The target is an alkylmercury lyase from an unclassified Pseudogymnoascus, and the sequence shown may be one domain of the protein.

Target sequence: MASPKTIQIQLLYIHDCPLVEAVRAALAASLAGTHVPVTVTETMCDCSSPTLLVNGSDVTGRLRMSTTELSCRLDLPTKEQISAAIRGLDSTSRQH

Starting binder, a 71-residue minibinder: SIKVTFELYEDGSLIIKASDEEALKIARAMAAALYKGGELKLPEDVSVDEEDWKRDLEKFEEAREYLRQRQ

Structure prediction before any mutation:
Amino acid sequence: MASPKTIQIQLLYIHDCPLVEAVRAALAASLAGTHVPVTVTETMCDCSSPTLLVNGSDVTGRLRMSTTELSCRLDLPTKEQISAAIRGLDSTSRQH
Amino acid sequence: SIKVTFELYEDGSLIIKASDEEALKIARAMAAALYKGGELKLPEDVSVDEEDWKRDLEKFEEAREYLRQRQ
């Protein structure tokens, strides 16, 4: 099922990440309301965990350049942020 | 030898950084407790210096109270 508009979603997390299931749930909820074809890939790696990328961009808008730091992030992407990223909206617009 | 570091952001975000794999085990336990609201369970195979643990625990409790109040 090939499409030029297939959204690439990557979920990155460290070994035994305690929060990755919460992100999986938010992603599933967002995809239930989405009709755009998506591809989801999960990768276990040393990173700020968990990180959800939509077409290579961190859904929360937080910079990934500190991937050399092992960390657990509690600013998990929300269903609304994921949905906005899939539609191409800027999820960092939480400010004014 | 270095422990966990808490970064608190104005939007209510919290990141728990770890300097190495041993600290990461602690960071995962802290993240689980903060997000899920459960007890902080330290893995059995983690060796902690008493002074470092007291400092980390104080920071953990401050972070928990901060998140609770920001609700």

The site centres on a target strand running from Leu70 to Arg73 and continuing into a loop at Leu74. Around it lie the Ile14 to Pro18 loop, helical Leu19 and Ala22, and several charged loop residues. The binder's second strand pairs with the target through backbone hydrogen bonds from Leu14, Ile16 and Ala18 to target Leu74, Cys72 and Leu70, respectively, while its first helix packs alongside. All structures and outcomes here are computed, and none has been confirmed by experiment. Each candidate is made from, and compared with, the baseline, the best design up to that point. Changes always refer to the binder.

The first candidate, Ala18Ser in the second strand, ranks lower than the starting design. Serine keeps the backbone hydrogen bond to target Leu70, so the contacts show no clear loss. A slightly larger, polar side chain may sit poorly beside that leucine.

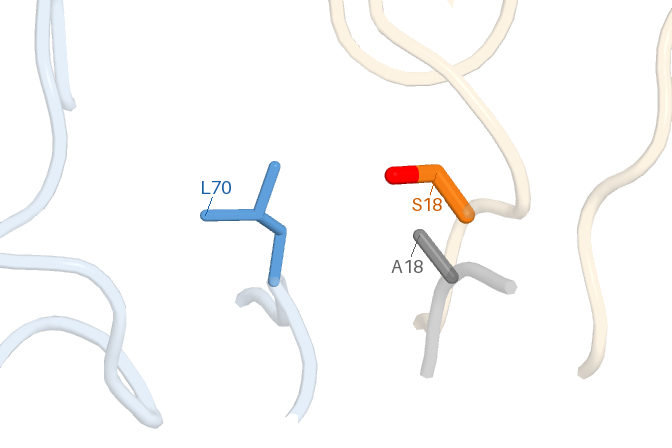
Ala18Ser beside target Leu70, with the old side chain in gray, the new one in orange and target residues in blue. Each close-up shows one of several predicted models, with close polar atoms joined by dashes; the text counts only contacts that most of the models share.

Ile16Pro in the second strand, combined with Leu34Gln in the first helix, ranks far lower, and the binder can no longer be placed reliably. Proline lacks the amide hydrogen used in strand pairing, here with target Cys72, while glutamine puts a polar group where leucine packed against target Leu74. Either could be responsible.

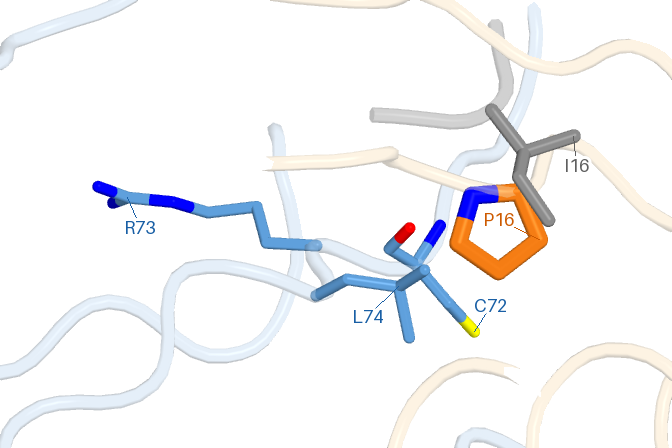
Ile16Pro with target Cys72, Arg73 and Leu74.

Asp20Asn, in the loop before the first helix, leaves the ranking essentially unchanged. Both residues only graze target Leu70, and the negative charge appears dispensable. The baseline keeps aspartate.

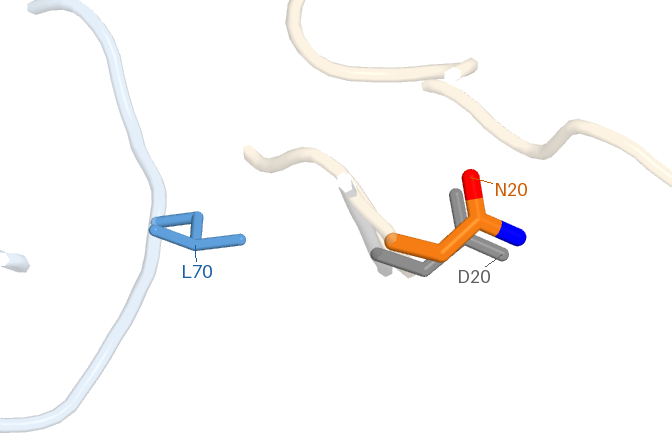
Asp20Asn near target Leu70.

With Ile15Leu in the second strand, the candidate ranks about level with the baseline. Leucine lies against target Arg73 as isoleucine does, suggesting that this contact tolerates a different branching pattern. The change is not retained.

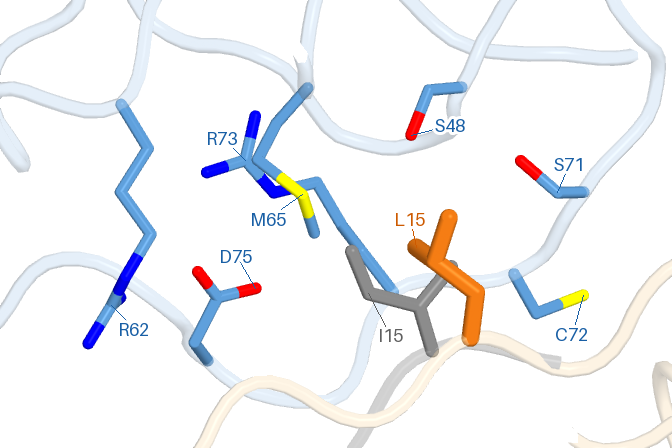
Ile15Leu with target residues including Arg62, Ser71, Arg73 and Asp75.

Ala18Val ranks far lower. Where alanine supported a backbone hydrogen bond to target Leu70, valine yields no dependable arrangement of the complex. Taken with the serine result, this suggests that there is little room at this end of the paired strands, especially for a branched side chain.

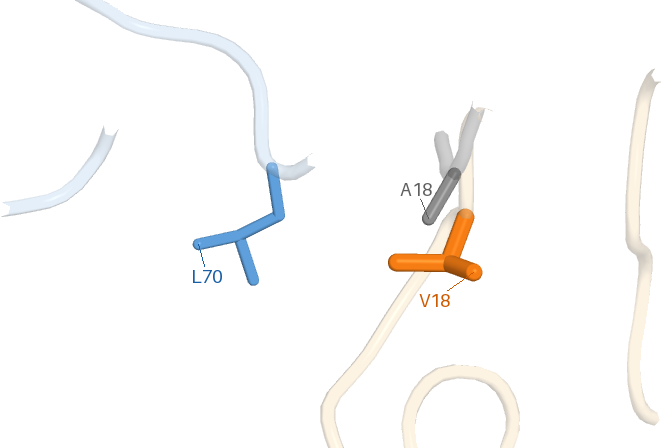
Ala18Val beside target Leu70.

The Asp20Leu candidate ranks lower. Contact with target Leu70 remains marginal, so the interface does not explain the drop. Since asparagine is tolerated, the binder's own loop may prefer a small polar residue.

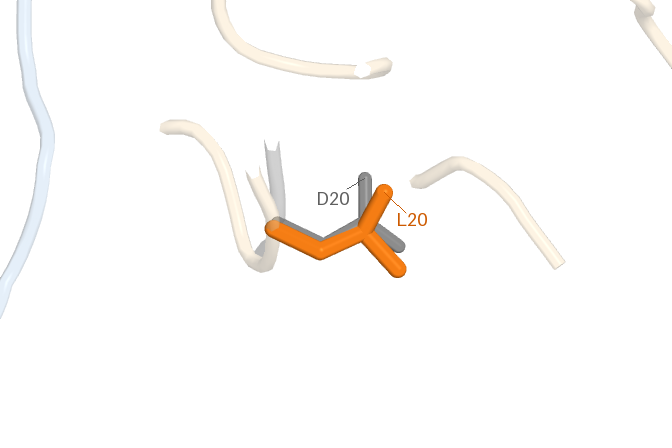
Asp20Leu, with no target residue near enough to be drawn.

Glu21Lys, early in the first helix, ranks higher and becomes the baseline. Glutamate placed a negative charge close to target Asp46, whereas lysine forms a salt bridge with it. Turning a repulsion into an attraction is the likely source of the gain.

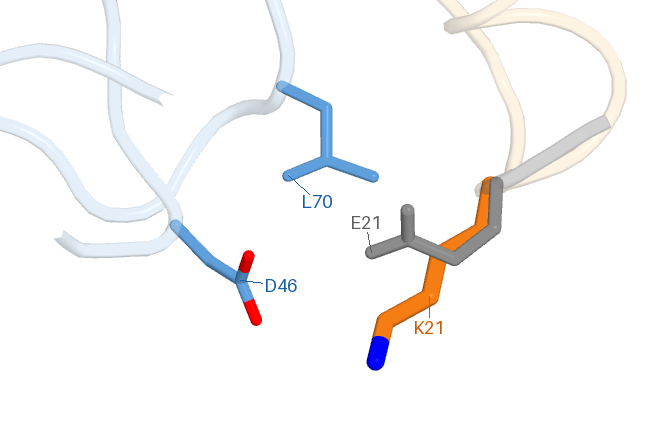
Glu21Lys with target Asp46 and Leu70.

Two changes in the second strand, Ile15Thr and Lys17Ile, together rank higher, and both are carried forward. Thr15 keeps the contact with target Arg73 and adds one with Arg64. Ile17 gives up the lysine's salt bridge to target Glu69 but packs against Glu69 and Ser71. In the first strand, binder Glu7 gains a salt bridge and Tyr9 a hydrogen bond, both to target Arg64, while binder Ser13 loses its hydrogen bond to target Arg62. The new links to Arg64 may outweigh the losses, though neither change can be credited alone.

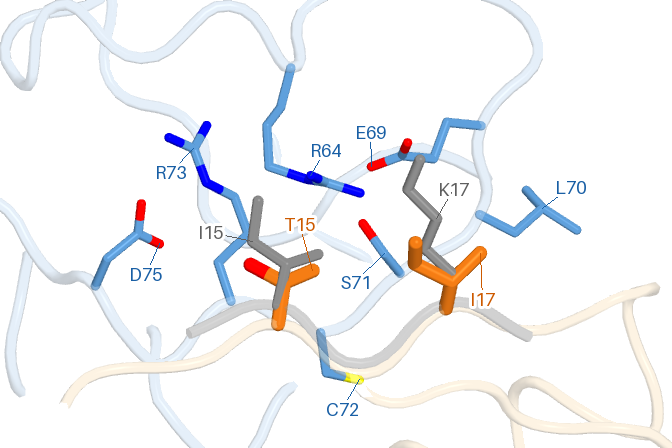
Ile15Thr and Lys17Ile with target residues including Arg64, Glu69, Ser71 and Arg73.

Pairing Ala18Ile in the second strand with Arg28Lys in the first helix gives a candidate that ranks far lower, with its position on the target uncertain. In the baseline, Ala18 both hydrogen-bonds to and packs against target Leu70. Arg28 rests on target Ile14, Asp16 and Pro18 and hydrogen-bonds to the His15 backbone. The valine result makes crowding at position 18 a plausible cause, leaving the effect of lysine unresolved.

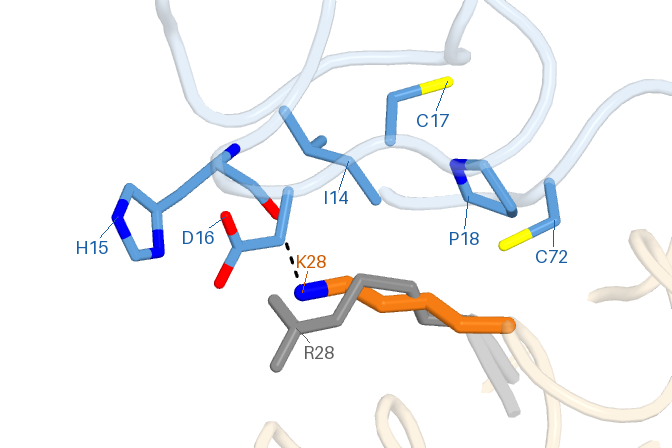
Arg28Lys beside the target loop from Ile14 to Pro18, and Cys72.

Arg28Leu ranks lower. Leucine packs against target Cys17, Pro18 and Cys72, but loses the contacts with Ile14 and Asp16 and cannot hydrogen-bond to the His15 backbone. This loop seems better served by arginine's reach and polar tip than by hydrophobic packing alone.

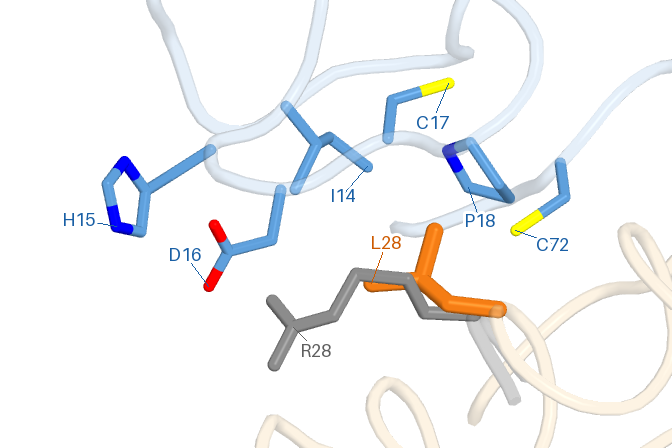
Arg28Leu with target residues including His15, Cys17, Pro18 and Cys72.

Leu24Glu and Leu34Phe, both in the first helix, rank lower as a pair. Leu24 packs against target Ile14, Leu70 and Ser71; glutamate keeps only Ile14 and brings a negative charge near target Asp46. Phe34 makes fuller contact with target Leu74 than leucine does in this baseline. Lost packing and charge repulsion at position 24 are the likelier explanation, but the two effects are not separated.

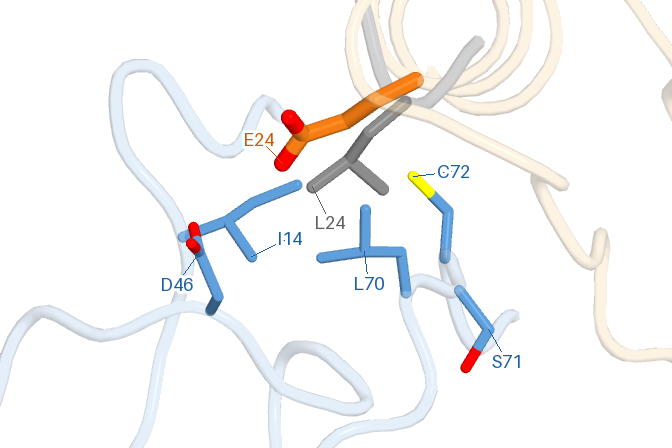
Leu24Glu with target residues including Ile14, Asp46, Leu70 and Ser71.

For Leu14Phe in the second strand, the ranking is lower. The backbone hydrogen bond and packing with target Leu74 both persist, but binder Ile17 loses contact with target Ser71. The bulkier ring may shift how the strand sits.

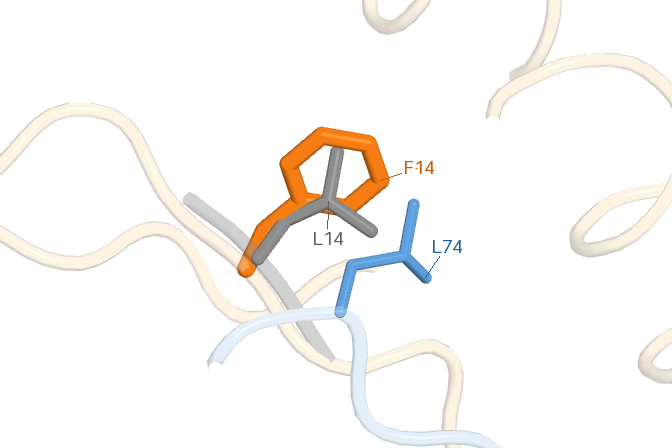
Leu14Phe beside target Leu74.

Asp11Glu, in the loop between the first two strands, ranks higher and is adopted into the baseline. Both acids form a salt bridge with target Arg62, while binder Thr15 and Ile16 lose packing with target Arg64 and Leu74, respectively. These contacts do not account for the gain, although the longer side chain may reach the arginine more comfortably.

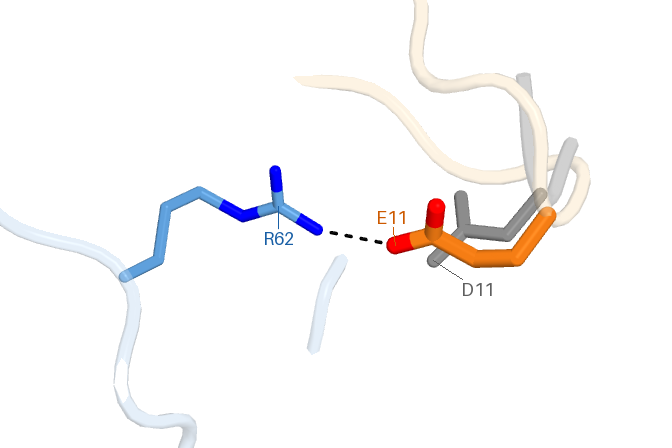
Asp11Glu with target Arg62.

A candidate carrying Glu7Pro in the first strand and Leu67Gln in the second helix ranks far lower. The salt bridge from position 7 to target Arg64 disappears, as do binder Tyr9's contacts with target Arg62, Arg64 and Asp75. Binder Thr15 gains a hydrogen bond to target Arg62, and Arg28 a contact with target Cys72, evidently without compensating. Position 67 only brushes target Leu74 before and after. Proline may distort the first strand, though glutamine could also unsettle the binder's fold.

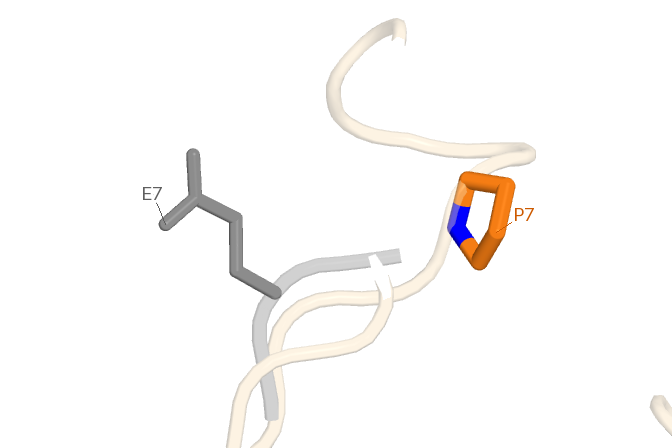
Glu7Pro, with the old binder overlaid on the new pose and no target residue near enough to be drawn.

Ser13Asn, at the start of the second strand, ranks far lower. Asparagine still touches target Asp75, and binder Arg28 gains contact with target Cys72. However, binder Glu7 and Tyr9 lose their bonds to target Arg64, and Tyr9 leaves Asp75. The larger side chain probably disturbs this neighbouring network.

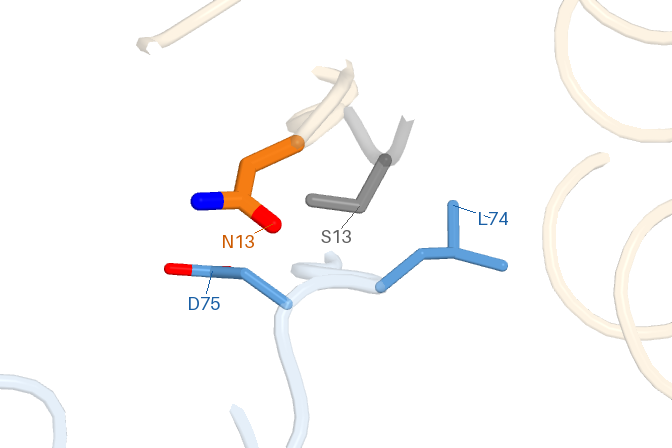
Ser13Asn with target Leu74 and Asp75.

Leu14Lys ranks far lower, and no trustworthy placement of the binder emerges. Leucine both paired with the backbone of target Leu74 and packed against it. Lysine would bring a charge into that hydrophobic contact. With the phenylalanine result, this points to a need for a nonpolar side chain of moderate size.

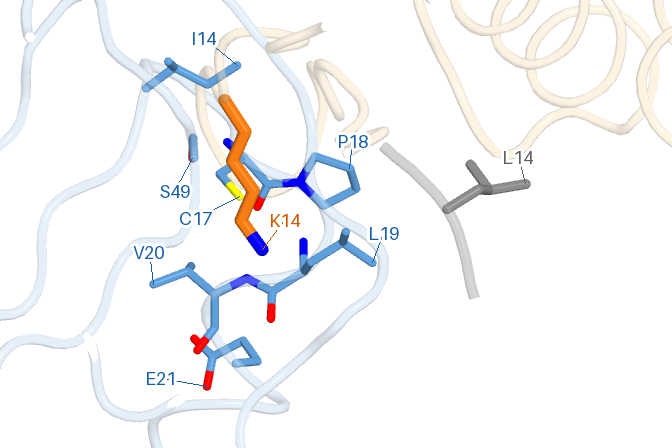
Leu14Lys, with the variant overlaid on the baseline's pose, near target residues including Ile14, Pro18 and Leu19.

The best design overall carries Asp11Glu, Ile15Thr, Lys17Ile and Glu21Lys. It ranks far higher than the starting binder, and its interface is predicted with confidence.

Final binder: SIKVTFELYEEGSLTIIASDKEALKIARAMAAALYKGGELKLPEDVSVDEEDWKRDLEKFEEAREYLRQRQ

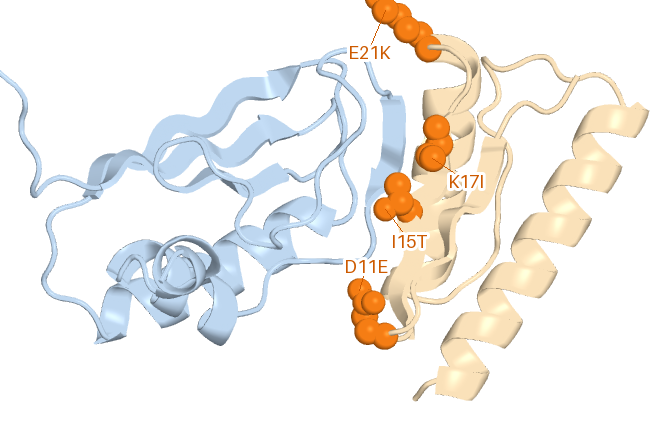
The final complex, with the target in pale blue, the binder in pale orange and the side chains that differ from the start as orange spheres.

Against this target, the predictions favor a binder whose positions 14, 16 and 18 pair with the backbone of target Leu74, Cys72 and Leu70. Along that strand they prefer small residues at 13 and 18, leucine at 14, and threonine at 15 together with isoleucine at 17. In the binder's helix, they favor arginine at 28 for the target's Ile14 to Pro18 loop, and appear to favor leucine at 24 for target Ile14 and Leu70. Binder Ala31, Ala32 and Tyr35 add modelled packing but are not varied. Around this core, complementary charges are preferred: Lys21 for target Asp46, Glu11 for target Arg62, and Glu7, supported by Tyr9, for target Arg64.

The predictions disfavor larger side chains at binder positions 13 and 18, an aromatic or charged residue at 14, leucine at 20 or 28, and negative charge near target Asp46. Proline in either interface strand also looks best avoided, although it is tested only alongside other changes.